The target is a BAG domain-containing protein from Magnaporthaceae, possibly just one domain of it.

Target sequence: MAQQLDDIRGMLRAMQQDMLEFRGRLERIETRVIASDSNAIARVLNSILTRPDDTLHPLRALATNENIPDFPRTREDIDSMNADTLETMLRALDQPLGGELLEKRRRLKHAIGIVLESL

Starting binder sequence: SDDFLAGLDRLSRREQIRRFLRFMRENRGEPNLERYILFQMQAIRFLYRMELEDVRDPEERRQLRREQRRELREARELYRLARRLDRRRRRR

Computed backbone of the complex, before any changes:
Amino acid sequence: MAQQLDDIRGMLRAMQQDMLEFRGRLERIETRVIASDSNAIARVLNSILTRPDDTLHPLRALATNENIPDFPRTREDIDSMNADTLETMLRALDQPLGGELLEKRRRLKHAIGIVLESL
Amino acid sequence: SDDFLAGLDRLSRREQIRRFLRFMRENRGEPNLERYILFQMQAIRFLYRMELEDVRDPEERRQLRREQRRELREARELYRLARRLDRRRRRR
Repeated sequence: MAQQLDDIRGMLRAMQQDMLEFRGRLERIETRVIASDSNAIARVLNSILTRPDDTLHPLRALATNENIPDFPRTREDIDSMNADTLETMLRALDQPLGGELLEKRRRLKHAIGIVLESL
Repeated sequence: SDDFLAGLDRLSRREQIRRFLRFMRENRGEPNLERYILFQMQAIRFLYRMELEDVRDPEERRQLRREQRRELREARELYRLARRLDRRRRRR
């Protein structure tokens, strides 16, 4: 009897450790889902902008659901970003980091909803 | 479910513990997270009931009940989070 009750305690403690891990995982998933949903709307709103100097709708970092610091104000601003800044933005949006500078700029433009650069 | 705990109170303490341990072993490794959390809530209720049977000091009993309420509240919050995320996933 005392051993069986101790077995129940041990199993409950193991379940409680599982719950701590699950909470962390679920909270991270929820943060990402909320940010992703907000970003999908922002991408749609960015996709209808017609001028290179129109103000972009900002996207959120997927890991935190917070506004990305120093998010470009216009698509023209993206063309002047250095590689380090581009990689920070791409990482915040869970995008690949490889490629040359122009490839990174194109990738960022597509990730935030910009449809066409030329013209 | 809550149904498993119903009816156990007619049994001796020894038999209640034996049956609940078997129940826990049979549900070990439950793959559905929502069911696993509900199962955890049953285990919390059972364990604290057994511990309260051993404790007579009124202050210690109050402390055990506060701990039980806290653990159940935490489990319910996790359950609600899991259900919310499952509903969002199904809508995509």

All structures here are computed, and every verdict on binding is a prediction drawn from a modelled interface, not a measurement.

## Trial 1: Q40W

With the starting binder as the template, what does Q40W do in its second helix?

Result: The change is predicted to be strongly deleterious. Q40 lies against target M15 and M19, whereas the tryptophan variant cannot be docked with confidence. Methionines often suit aromatic neighbours, but this large ring may not fit.

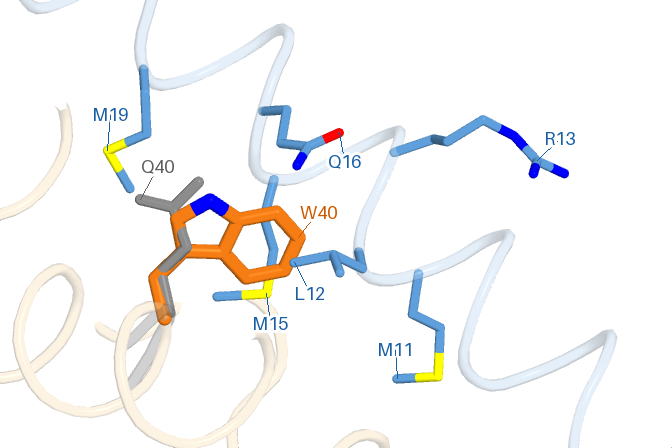
Q40W, overlaid on the template's pose, near target M15 and M19, with the old side chain gray, the new one orange and target residues blue. Dashes in these pictures mark polar contacts in a single prediction; the text follows the consensus of the predictions, so the two can differ.

## Trial 2: M24L

Can leucine stand in for methionine in the first helix, as M24L?

Result: The swap is predicted to be deleterious. M24 touches target I8 and M11, and the variant's placement is uncertain. Both side chains are hydrophobic, and the contacts offer no clear explanation.

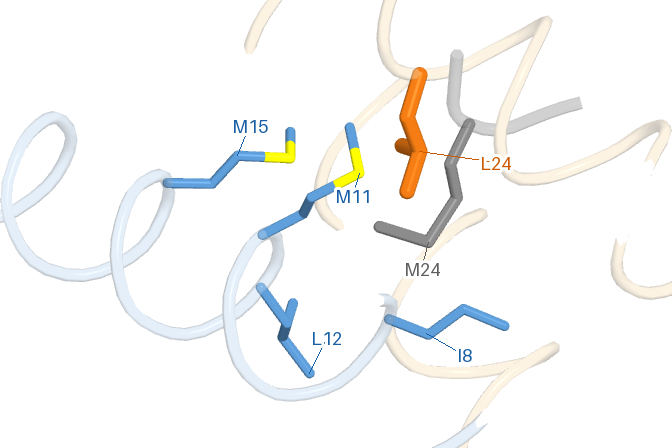
M24L beside target I8, M11, L12 and M15.

## Trial 3: Y36F and F39E

What follows from pairing Y36F with F39E in the second helix?

Result: A strongly deleterious effect is predicted, and no reliable complex emerges. Y36 covers target M15, D18, M19 and F22 and hydrogen-bonds to D18, while F39 rests on target M15. Losing the tyrosine hydroxyl or putting a charge beside methionine could each be costly.

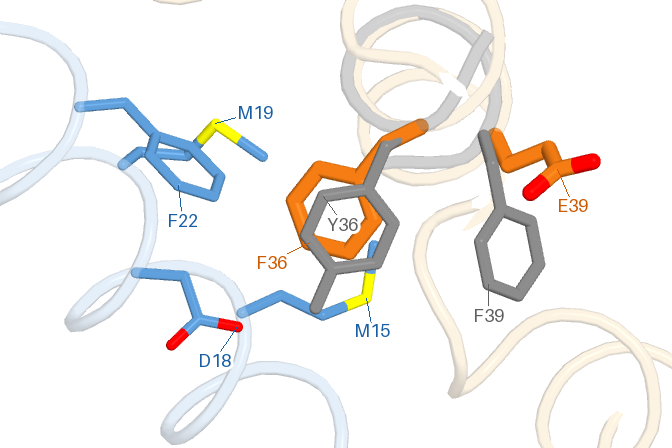
Y36F and F39E, overlaid on the template's pose, with target M15, D18, M19 and F22.

## Trial 4: E74Q

How much does E74Q, an acid-to-amide change in the third helix, matter?

Result: It is predicted to be strongly deleterious, leaving the binding mode unresolved. E74 makes a backbone hydrogen bond with target R23, which glutamine should also allow. Losing negative charge near that arginine may matter, but the contact itself does not explain the outcome.

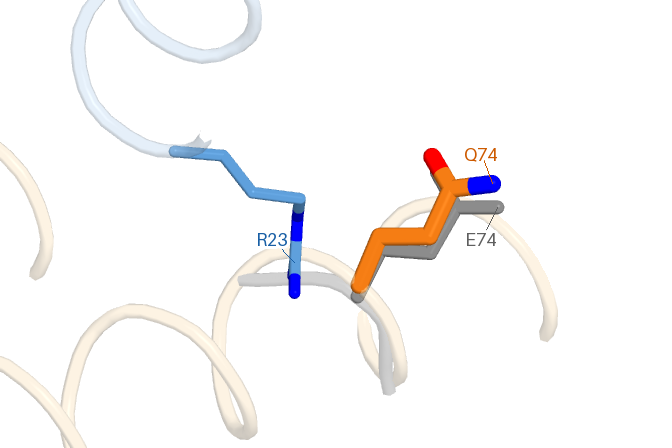
E74Q, overlaid on the template's pose, near target R23.

## Trial 5: L78Y

What happens when L78Y places an aromatic ring on the third helix?

Result: Here the change is predicted to be strongly deleterious. L78 sits against target M19, F22 and R23, and with tyrosine there is no trustworthy arrangement of the chains. The site plausibly lacks room for a longer, rigid side chain.

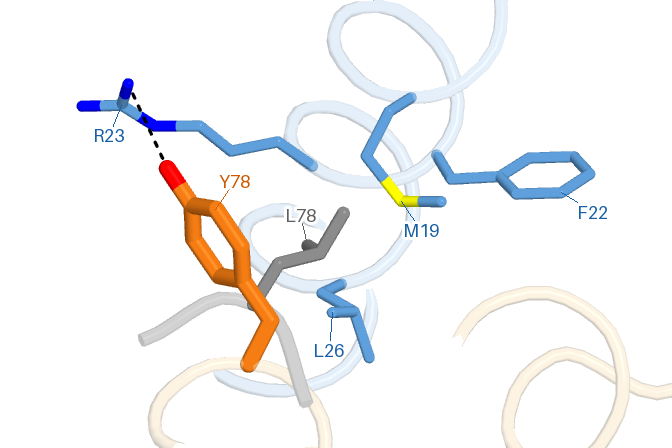
L78Y among target M19, F22, R23 and L26.

## Trial 6: I17L

Does the first helix distinguish between isomers, as in I17L?

Result: Leucine is predicted to be strongly deleterious. I17 contacts target M1, Q4 and L5, and the variant has no dependable pose. Only the branching differs, so the size of the effect is hard to explain; the starting interface may simply be fragile.

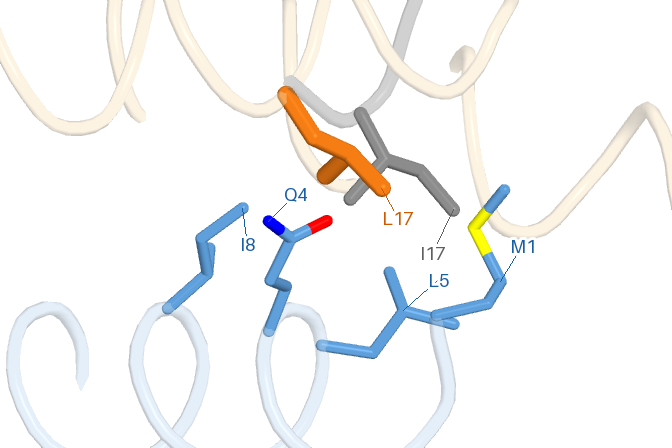
I17L near target M1, Q4, L5 and I8.

## Trial 7: M24I and E51K

How does the binder fare with M24I in the first helix and E51K in the second?

Result: The pair is predicted to be strongly deleterious, with no convincing docking. M24I reshapes the side chain facing target I8 and M11. E51K replaces a salt-bridge partner of target R9 with a like charge. Repulsion is a reasonable suspect, but neither change is isolated.

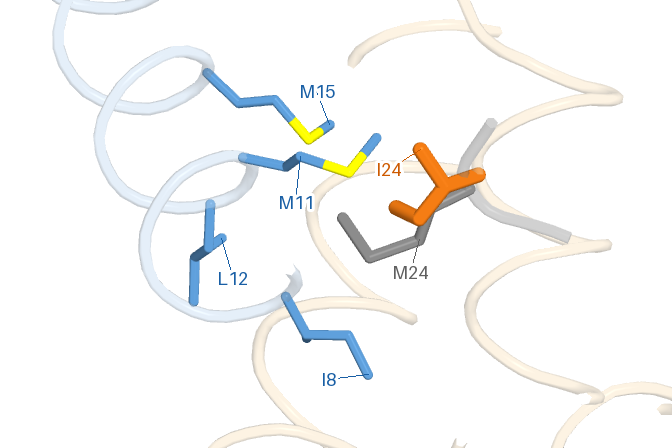
M24I, overlaid on the template's pose, beside target I8, M11, L12 and M15.

## Trial 8: L47P and E51A

And what of L47P with E51A, a turn apart in the second helix?

Result: Together they are predicted to be strongly deleterious, and the pose is again doubtful. L47 leans on target R9 and L12, and proline both shrinks that surface and tends to disrupt helices. Alanine at 51 cannot form the salt bridge to target R9. Either could contribute.

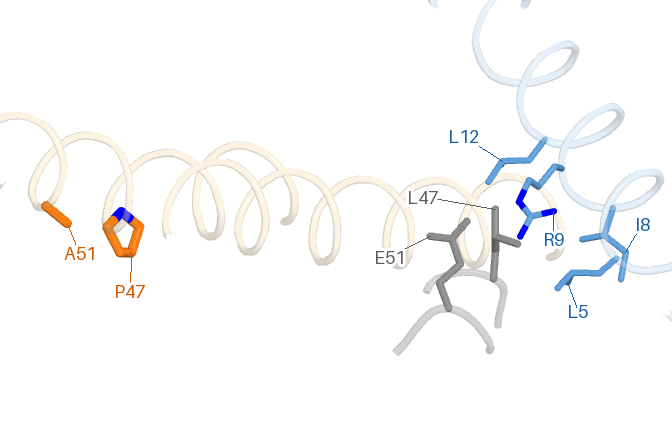
L47P and E51A, overlaid on the template's pose, with target L5, I8, R9 and L12.

## Trial 9: F20M and L78V

What comes of combining F20M in the first helix with L78V in the third?

Result: The combination is predicted to be strongly beneficial, and both changes enter the template. F20 only grazes target I8, whereas flexible M20 settles against it. V78 keeps target M19 and R23 but lets go of F22.

Elsewhere, binder M24 reaches target L12, and binder Q40 gains target Q16 and a hydrogen bond to the backbone of target M15. Binder L21 and Y36 give up some packing. Smaller side chains may let the helices seat better, consistent with the tyrosine result at 78, though the credit cannot be divided.

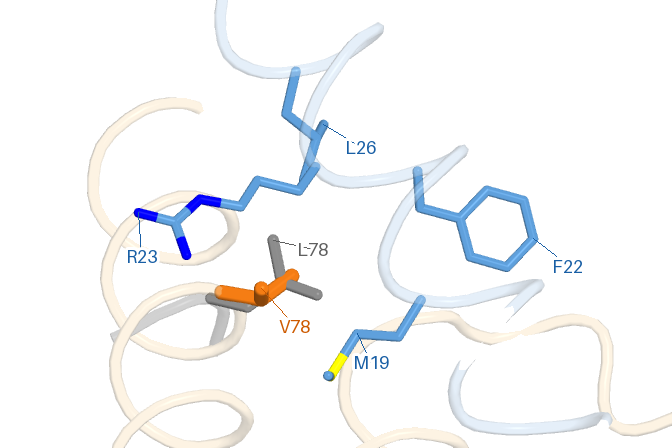
L78V with target M19, F22, R23 and L26.

## Trial 10: I17E

What is the effect of putting a charge on the first helix with I17E?

Result: Glutamate is predicted to be beneficial and is carried forward. In this template I17 touches target M1 and Q4, while E17 keeps only Q4. Binder L21 shifts from target Q4 to D7. A polar side chain may suit this end of the interface, beside a glutamine, better than isoleucine or leucine does.

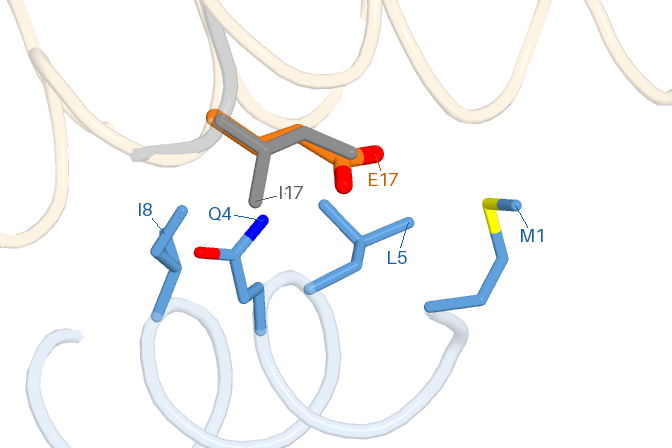
I17E near target M1, Q4, L5 and I8.

## Trial 11: M24L and Q40I

How does this template respond to M24L together with Q40I?

Result: The pair is predicted to be neutral and is not kept. L24 holds target I8 and M11 and trades L12 for M15. I40 retains target M15 and M19 but loses Q16 and the backbone hydrogen bond. Binder R28 gains target M15 and a salt bridge to target D18, while binder F39 leaves M15. Gains and losses may cancel.

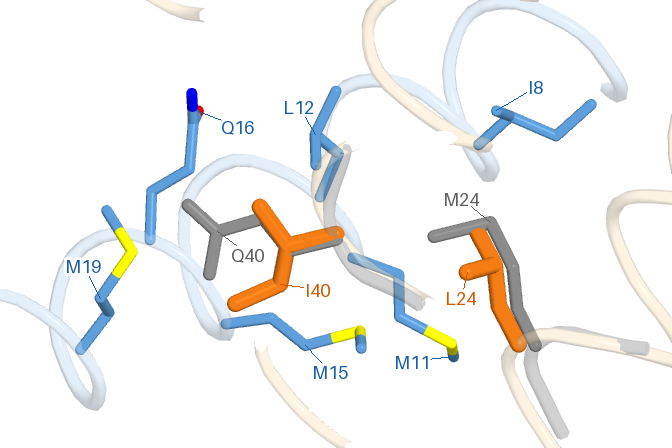
Q40I and M24L with target I8, M11, L12, M15, Q16 and M19.

## Trial 12: M24F and R88Y

What do two aromatic changes, M24F and R88Y, bring to the first and third helices?

Result: They are predicted to be deleterious, so the template stands. F24 keeps target M11 and adds M15 but loses I8 and L12. Y88 meets target V33 in place of arginine's salt bridge to target D37. Binder Q40 also loses its hydrogen bond to target M15. The ring at 24 may unsettle the packing, but the lost charge at 88 could matter too.

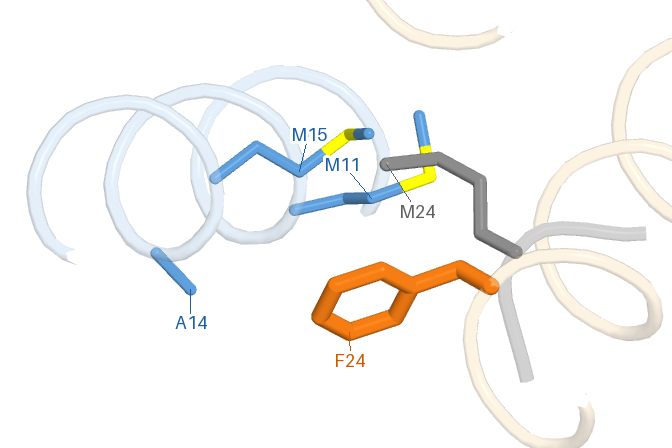
M24F near target M11, A14 and M15, with the earlier binder overlaid on the new pose.

## Trial 13: Q40E

Does it matter if the amide at 40 becomes an acid, through Q40E?

Result: The change is predicted to be neutral and is set aside. E40 still lies on target M15, Q16 and M19, without the hydrogen bond to the M15 backbone. That bond therefore seems dispensable. Given the tryptophan and isoleucine variants, moderate size probably counts for more here than polarity.

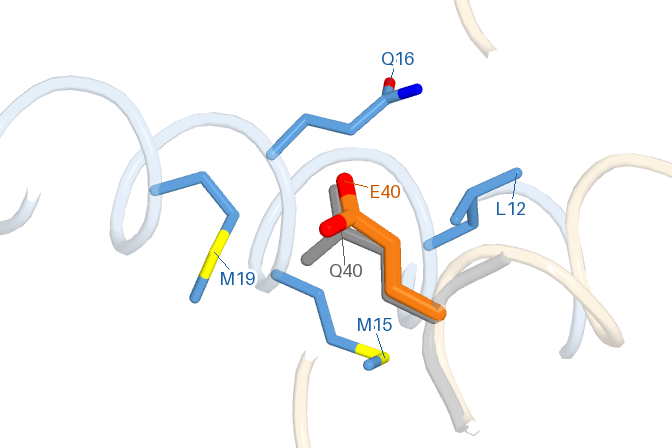
Q40E among target L12, M15, Q16 and M19.

## Trial 14: L33V and L85V

What happens when L33V and L85V shorten leucines in the second and third helices?

Result: The two are predicted to be beneficial, and they join the template. Binder V33 keeps target F22 and releases L26, while V85 retains target L26, I29 and E30. Binder Y36 gains packing with target D18 and F22, and binder F46 with target I8. Binder L81 loses target E30, and binder R88 its bridge to target D37. Less bulk may allow a closer fit, though neither valine is tested alone.

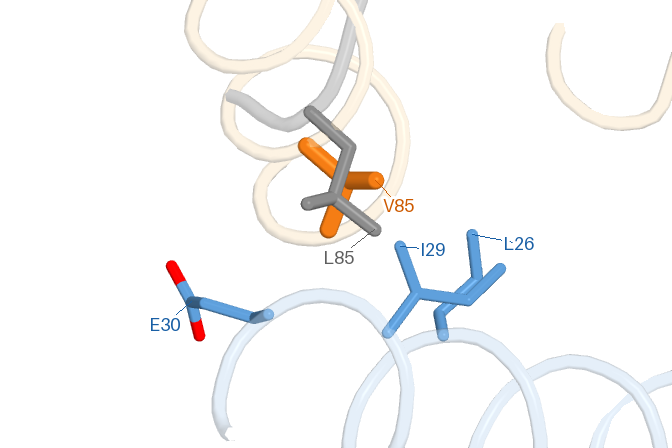
L85V against target L26, I29 and E30.

## Trial 15: G29N and E53Q

What about G29N in a loop, along with E53Q in the second helix?

Result: The prediction is neutral, and neither is retained. These positions make no lasting contact with the target before or after, which probably explains the result. Binder R28 merely takes over from binder R25 against target M11.

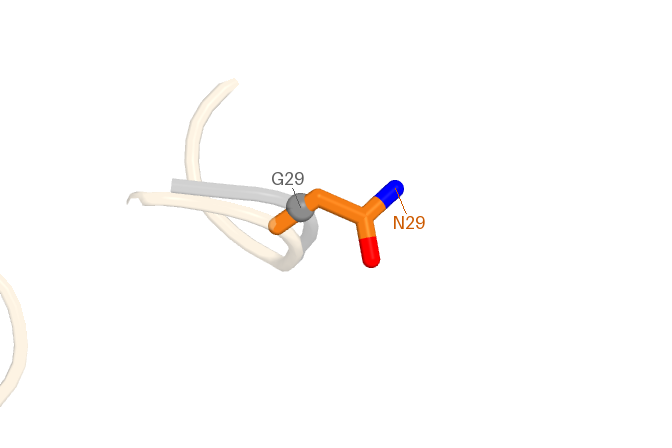
G29N, with no target residue close enough to be drawn.

## Trial 16: R88M

How does R88M, late in the third helix, compare with the template?

Result: Methionine is predicted to be neutral, so arginine stays. R88 now forms a salt bridge with target E30 and lies along target V33 and I34. M88 touches the same residues without a charge. A long, flexible side chain appears sufficient, with methionine's hydrophobicity perhaps offsetting the lost bridge.

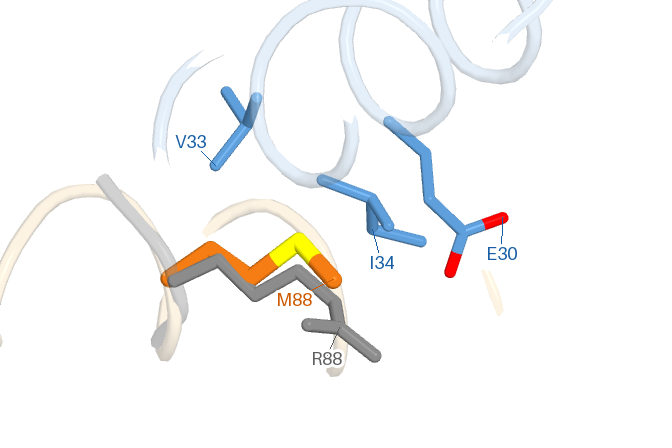
R88M beside target E30, V33 and I34.

## Trial 17: M24L

What does M24L do alone on the present template?

Result: This time it is predicted to be neutral, and it is not adopted. L24 keeps target I8 and M11 and exchanges L12 for M15, while binder F46 loses target I8. The same change is deleterious in the starting binder, so its effect seems to depend on the surrounding interface.

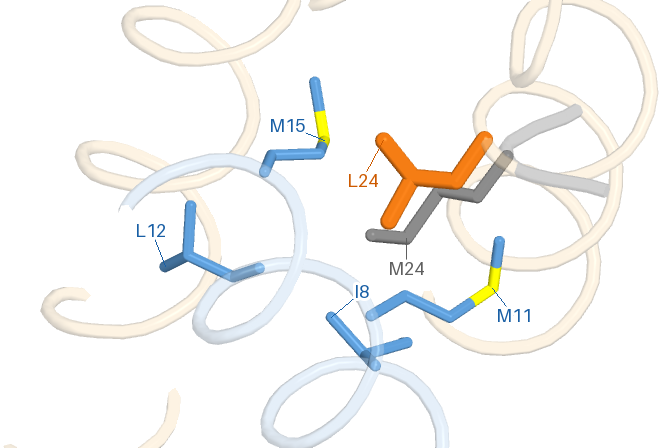
M24L with target I8, M11, L12 and M15.

## What the target wants

The best design is the template from trial 14, carrying I17E, F20M, L33V, L78V and L85V. It has a confidently modelled interface and is predicted to bind far better than the starting binder.

Final binder sequence: SDDFLAGLDRLSRREQERRMLRFMRENRGEPNVERYILFQMQAIRFLYRMELEDVRDPEERRQLRREQRRELREAREVYRLARRVDRRRRRR

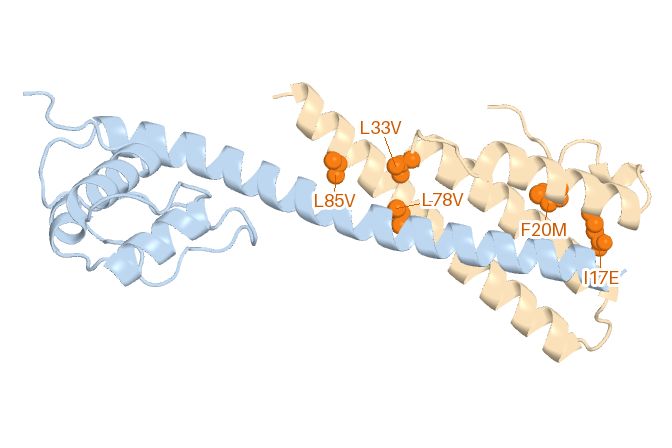
The whole final complex, with the target pale blue, the binder pale orange and side chains that differ from the start as orange spheres.

The predictions favor modestly sized hydrophobic side chains along the target's helical face. Binder M20, L21, M24, I44, F46, L47 and M50 cover the patch formed by target L5, I8, M11 and L12. Binder Y36, F39 and a medium-sized residue at 40 meet target M15. Valines at binder 33, 78 and 85, each introduced alongside another change, suit the stretch from target M19 to I29.

Around this core, the favored design places polar partners. Binder E17 hydrogen-bonds to target Q4, Y36 to target D18 and E71 to target Q16. Binder E51 and E77 pair with target R9 and R23, and binder R84 and R92 with target E30 and D37, though most of these links are not tested individually. Position 88 accepts arginine or methionine.

The predictions argue against large rings at binder 40 and 78 and against E74Q, at least in the starting binder. With less certainty, because the changes come in pairs, they also disfavor aromatics at 24 and 88, proline at 47, loss of the acid at 51, and removing the Y36 hydroxyl while placing a charge at 39.